Scientist: The target is a carbon-nitrogen hydrolase family protein from a Rhodothermaceae bacterium.

Target sequence: MKVVARDLTVALISEIFSSERELVDCLEHAHDQDAALAILPELPFNLWSPATKAVCAEDAEGPGGLRENMLCAAAKKAGIAVLGGVIRRDSGGLRTNLALLSDSHGCIIGSSAKHVLPDEEGFWECDHYRPSEDPPRIIEFTGIKLGVQICSDANRPTAAQLLAAQGVQVILAPRATSPSSWKRWRLAYQAMALTCSAWVVSVGRPRPEFGVDMGGPSLVVNPMGEVLLETTDRIAVTTLNLSAVEDARQSYPGYLVWAAKMYVAGWAEVHENHIQQRVT

Starting binder: MTLAERLREALRRGDDEAFVKLARAIFFEQIRMHEKADESGDPADREAAEQLDRDFAEARERFADR

The predicted pose of the binder on its target:
Amino acid sequence: MKVVARDLTVALISEIFSSERELVDCLEHAHDQDAALAILPELPFNLWSPATKAVCAEDAEGPGGLRENMLCAAAKKAGIAVLGGVIRRDSGGLRTNLALLSDSHGCIIGSSAKHVLPDEEGFWECDHYRPSEDPPRIIEFTGIKLGVQICSDANRPTAAQLLAAQGVQVILAPRATSPSSWKRWRLAYQAMALTCSAWVVSVGRPRPEFGVDMGGPSLVVNPMGEVLLETTDRIAVTTLNLSAVEDARQSYPGYLVWAAKMYVAGWAEVHENHIQQRVT
Amino acid sequence: MTLAERLREALRRGDDEAFVKLARAIFFEQIRMHEKADESGDPADREAAEQLDRDFAEARERFADR
């Protein structure tokens, strides 16, 4: 027997929430369809603050804040793990865009901060928080290796390759994107899934906000880069066959050796050149 | 003046920047009020949260129509 089959049933919930009761209703619907993990969009407990450059104190929170508590309480009540997010404020007042994973008991079991930020009309994210300098890491969920790539993180592939080198099986990709750019996002996610030999699961904010044209479908891509689900349904449930990850890793391009030493050297040179340019 | 009253005023004078900023504050206030209602079990707290929801939804519809 080569591999014991293991499945992960996921719910893709394309909605934002200001009410624990509404969140619990969606999560209970997903749980009734046997989902073990629900994925929400990028910053699902905020309106899209980067629509303008104006920063509000109410948008961010420290550990144990109201949004984090709502996520954890809802996950516990519904009995399902949930990926949500907050704008996290640290003890020094610096802000990050932080994805948070609650288990089905309402405990935070992992987090990942956005490291690639847009800076343009409708997406003034650099005014609201800073890019994380922490590399993305595996989050262990019931023996399953999860990773997170928030929205524009997908447009700089290096971080997803770090997850792949650590054995990631499923990459969760909450986003805030426009329907007009959807073909490019789908292409980026298909490339990520193929080159990482991992499932990619993406959920976006569902509707326009403050003149920013948000929308577009939820997406599931298998480890061979094939789109298995693309839907504008508010809630979609599907099952990921994790043996497909191992199968992909044994075939081209999944078996290719990581060139970690070359990347360390190359990126060190790039980084040094940027420092010299700023000084000069 | 309440946040909802300020939001309606920003809408009336066409001050989109003020409207967006107030809307973000109200979204946070919705979270606070719903949490309070859940913790207390008091029908008055529930009604206050739901009234804010209705007022905010109405203002957002008017803003979207502009």

All structures and binding outcomes here are computed, and none is measured.

Any binding penalty from Q to F at binder position 30, with R to H at 46?

Colleague: A large one is predicted. Both sit in helices. F30 meets target S18 as the glutamine does, while H46 almost loses touch with target R21. Easing that like-charge pairing might be expected to help, so the contacts don't explain the loss. The starting design remains the incumbent.

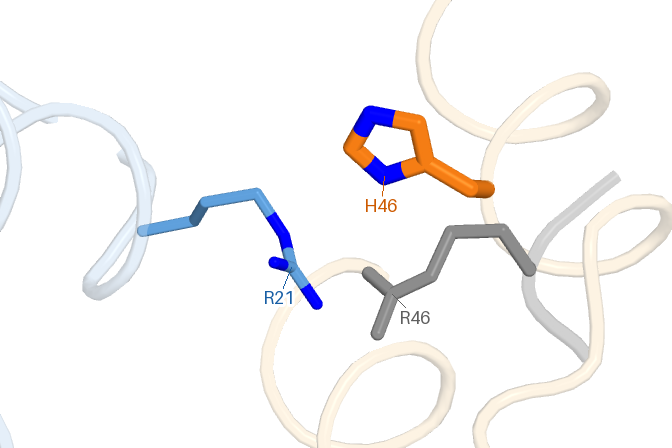
R to H at 46 beside target R21, with the old side chain gray, the new orange and the target blue. Here and below, any dashes link polar atoms that lie close in one sampled model; the text counts only contacts that most of the models share.

Scientist: Characterise the outcome of A to T at 59 with F to W at 63.

Colleague: Improved predicted binding, making this the incumbent. In the third helix, position 59 has no lasting target contact either way, and 63 still rests against target F210. Tryptophan's broader ring may cover it better, though neither mutation is tested alone.

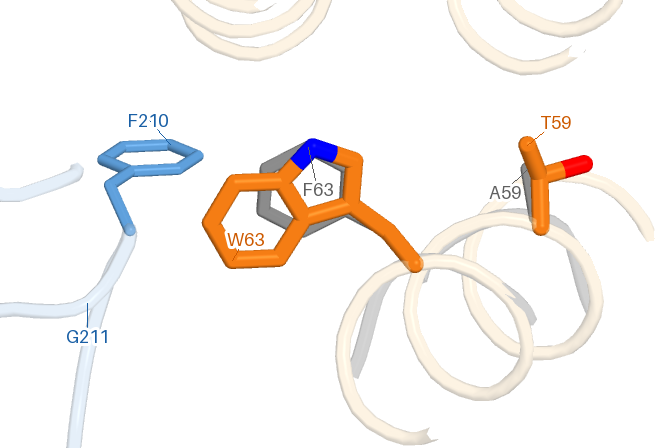
F to W at 63 and A to T at 59, with target F210 and G211.

Scientist: With R to Q at 24 and F to L at 27, is the complex more or less stable?

Colleague: Much less stable in the prediction, so the incumbent stays. Both lie in the second helix. Glutamine trades arginine's salt bridge to target D59 for hydrogen bonds to target S49 and the L47 backbone. Leucine keeps target S18, N46 and L47 but loses I16, F17 and F45, suggesting it underfills a greasy site.

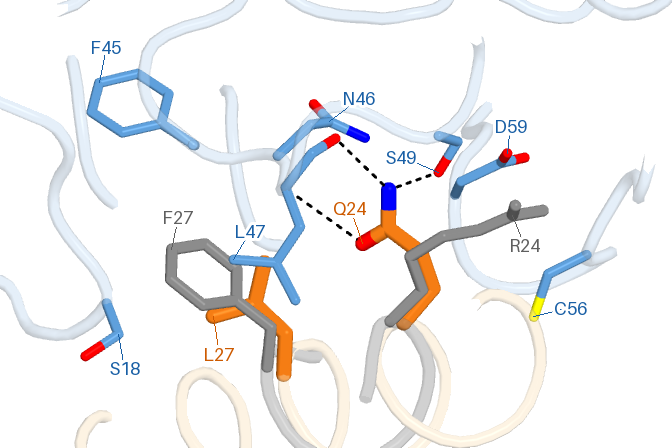
R to Q at 24 and F to L at 27, with target S18, F45, L47 and D59.

Scientist: Do A to L at 4 and F to H at 56 carry a penalty?

Colleague: No, a predicted bonus, and both are carried forward. Position 4, in the first helix, makes no consistent target contact. In the third, H56 only grazes target L47, where phenylalanine packs. Binder R24 gains packing on target D59 and F210, and binder A25 on target E58, so the benefit may be indirect.

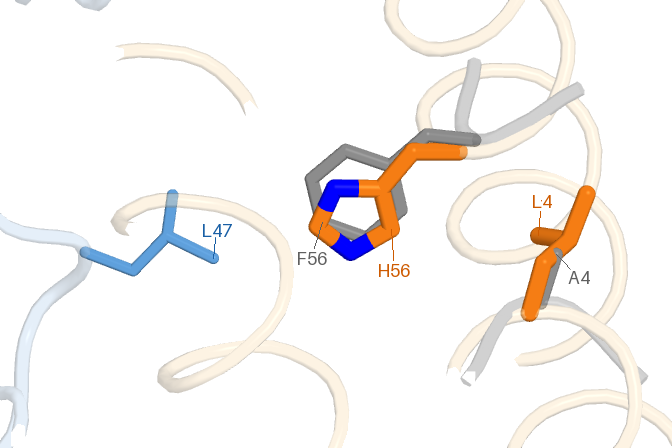
F to H at 56 and A to L at 4, with target L47.

Scientist: How would you characterise F to V at 27 with H to Q at 34?

Colleague: Severely impaired predicted binding, with no reliable placement on the target. In the incumbent, F27 touches six loop residues, target I16 to S18 and F45 to L47, while H34 touches target S19. Valine is probably too short to span both loops. The mutant is dropped.

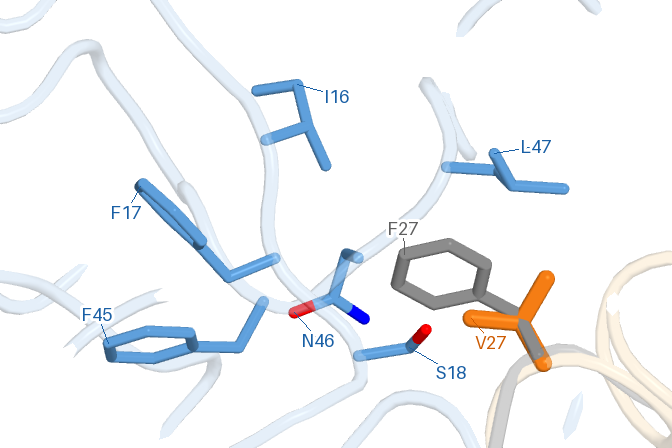
F to V at 27, laid onto the earlier pose, with target I16, F17, F45 and L47.

Scientist: What happens to stability with F to K at 27 and F to M at 28?

Colleague: The modelled complex is far less stable, its arrangement uncertain. Lysine brings charge to a ring's largely nonpolar site, and methionine replaces the ring lying against target E58, L66 and R67. Either could hurt, and neither is kept.

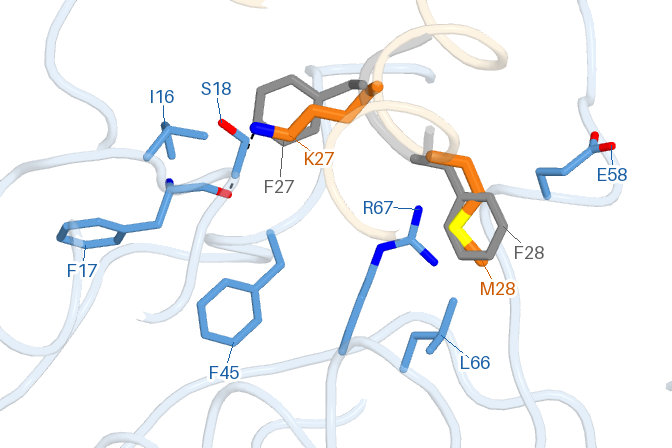
F to K at 27 and F to M at 28, with target F17, F45, L66 and R67.

Scientist: Is there a cost to F to I at 27 with E to N at 35?

Colleague: A heavy predicted cost, so the incumbent holds. The original E35 touches target L66, but this mutant has no trustworthy pose to compare. Isoleucine is hydrophobic, so I suspect position 27 also needs a ring's size and flatness.

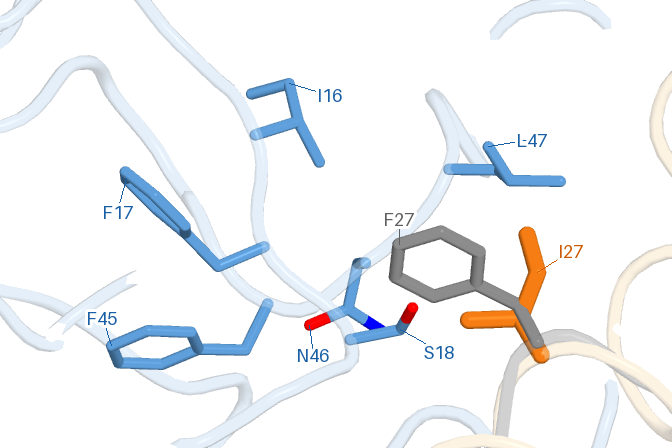
F to I at 27, laid onto the earlier pose, with target I16, F17, F45 and L47.

Scientist: Describe the effect of K to P at 21 with F to Y at 28.

Colleague: Essentially unchanged predicted binding, and the incumbent stays. Proline still touches target C56, and tyrosine keeps target E58, L66 and R67, consistent with one aromatic ring standing in for another. Proline often disrupts helices, but may be tolerated this early in the second.

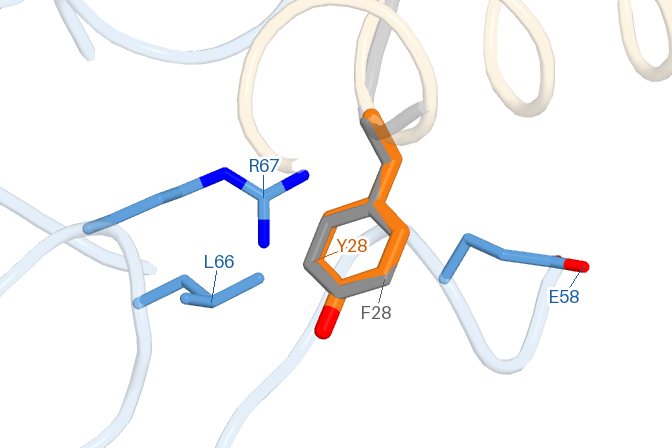
F to Y at 28, with target E58, L66 and R67.

Scientist: Would F to L at 27 and I to P at 31 stabilise or destabilise the complex?

Colleague: They are predicted to destabilise it greatly, leaving no dependable pose, and are discarded. Besides losing the ring, the binder loses the isoleucine against target S18, F45, R67 and M70. A mid-helix proline may also kink the binding face.

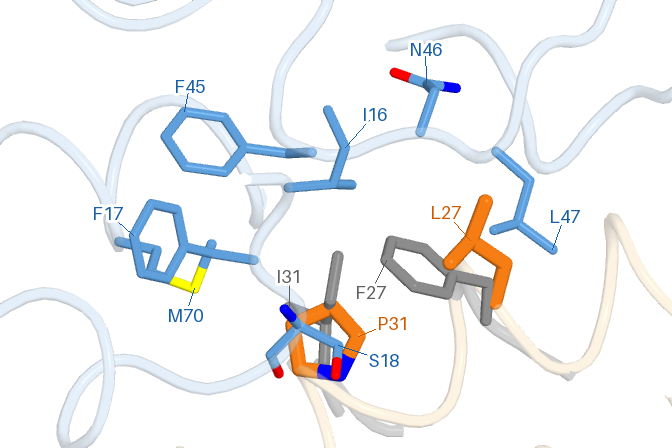
F to L at 27 and I to P at 31, laid onto the earlier pose, with target F45, L47 and M70.

Scientist: Any penalty from K to E at 21 with F to N at 27?

Colleague: Yes, a steep one as modelled, so neither stays. Glutamate leaves target C56 and only brushes A54 and V55. Asparagine hydrogen-bonds to target R67 but retains just L47 of the ring's six partners. One polar bond seems a poor substitute for that packing.

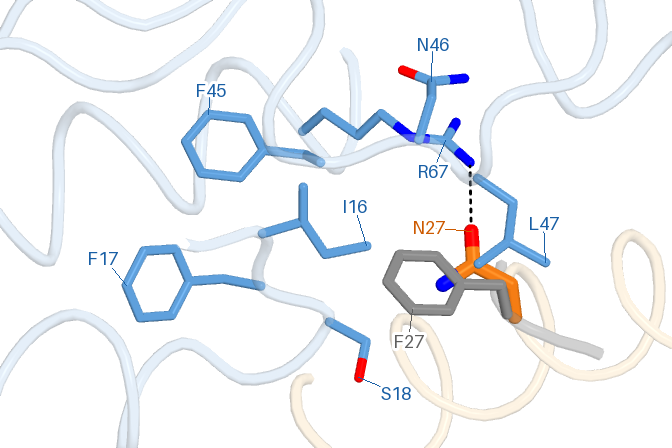
F to N at 27, with target F17, F45, L47 and R67.

Scientist: Characterise R to M at 24 with E to A at 35.

Colleague: Improved predicted binding, and a new incumbent. Arginine's salt bridge to target D59 goes, along with its hydrogen bonds to S49, T52 and A54. Methionine keeps packing on target S49, C56, D59 and F210 and adds L47 and W48, so a flexible nonpolar chain may suit this site better. Alanine, which hardly reaches target L66, could also contribute. Binder F19 and R60 now meet target F210.

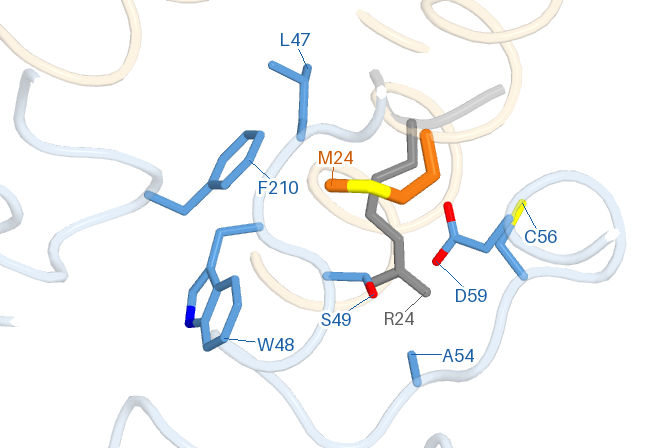
R to M at 24, with target L47, W48, C56, D59 and F210.

Scientist: Is the complex more or less stable with K to M at 21 and I to K at 31?

Colleague: Less stable, by prediction, so the incumbent stands. M21 adds target V55 to C56. K31 keeps isoleucine's partners and hydrogen-bonds to the target's F17 and F45 backbone, but placing a charge beside target R67 and M70 may cost more than that repays. Binder M24 also loses target W48.

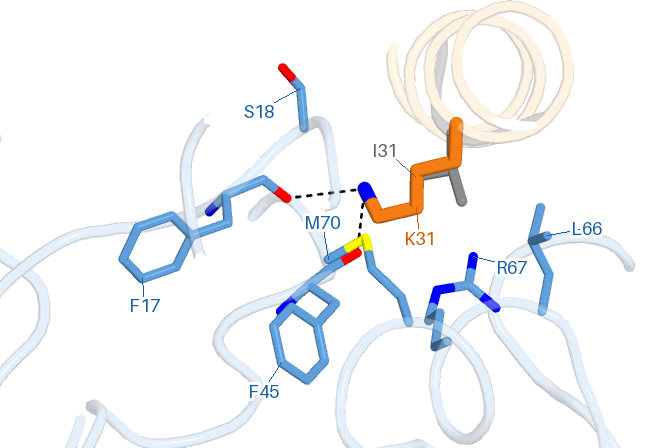
I to K at 31, with target F17, F45, R67 and M70.

Scientist: Does binding pay a price for F to L at 19 with R to K at 46?

Colleague: It is predicted to, and both are left out. Lysine, like arginine, holds a positive charge against target R21. Leucine, in the second helix, loses phenylalanine's contact with target F210, the likelier cause. Binder M24 and W63 also slip off target W48 and G211, respectively.

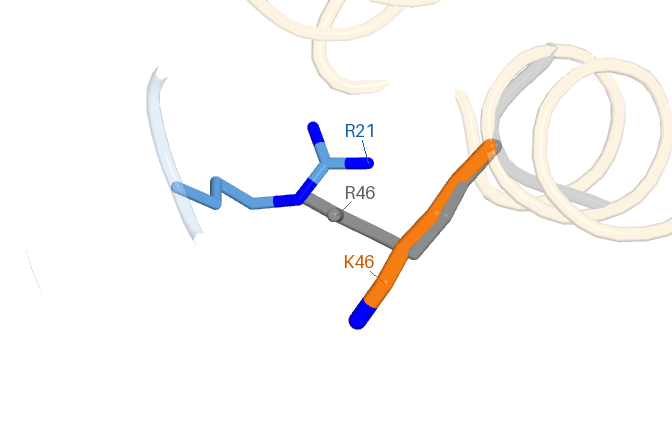
R to K at 46 beside target R21.

Scientist: And the outcome of A to L at 25 with R to K at 46?

Colleague: About the same predicted binding, leaving the incumbent in place. Leucine packs against target E58, which alanine scarcely reaches, but an acidic partner probably offers it little. K46 again faces target R21, and its apparent harmlessness here points to position 19 for the previous loss.

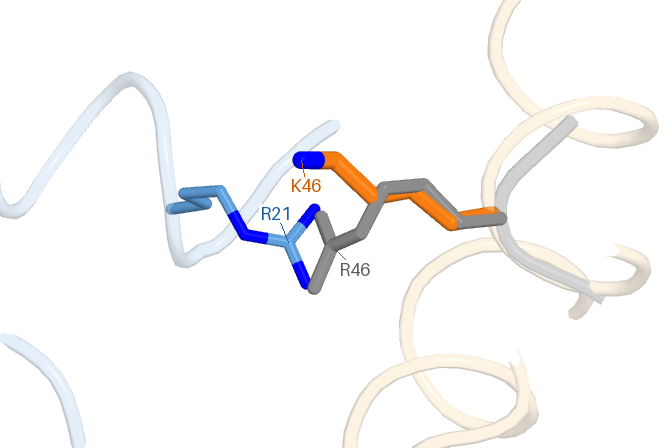
R to K at 46, with target R21.

Scientist: Which design comes out best?

Colleague: The one carrying L4, M24, A35, H56, T59 and W63, predicted to bind far better than the start, with a confidently modelled interface.

Its sequence: MTLLERLREALRRGDDEAFVKLAMAIFFEQIRMHAKADESGDPADREAAEQLDRDHAETRERWADR

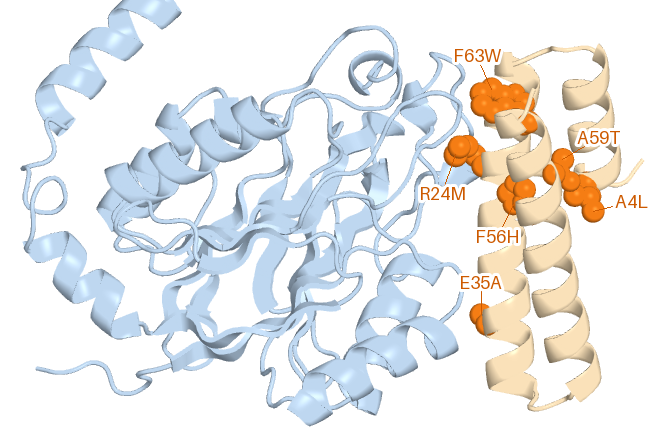
The final complex, target pale blue and binder pale orange, with side chains that differ from the start as orange spheres.

Scientist: What does this target want from a binder?

Colleague: The predictions favor nonpolar packing, chiefly from the second helix, though paired mutations make individual credit an inference. Keep phenylalanine at 27, between the target loops bearing F17 and F45, since every mutant replacing it fares far worse. Around it, they favor methionine at 24 against target L47 and W48, phenylalanine or tyrosine at 28 against L66, and isoleucine at 31 against M70. Rings at 19 and 63 appear to suit target F210, while 25 and the choice of arginine or lysine at 46 seem to matter little. Avoid smaller or polar residues at 27, and lysine or proline at 31.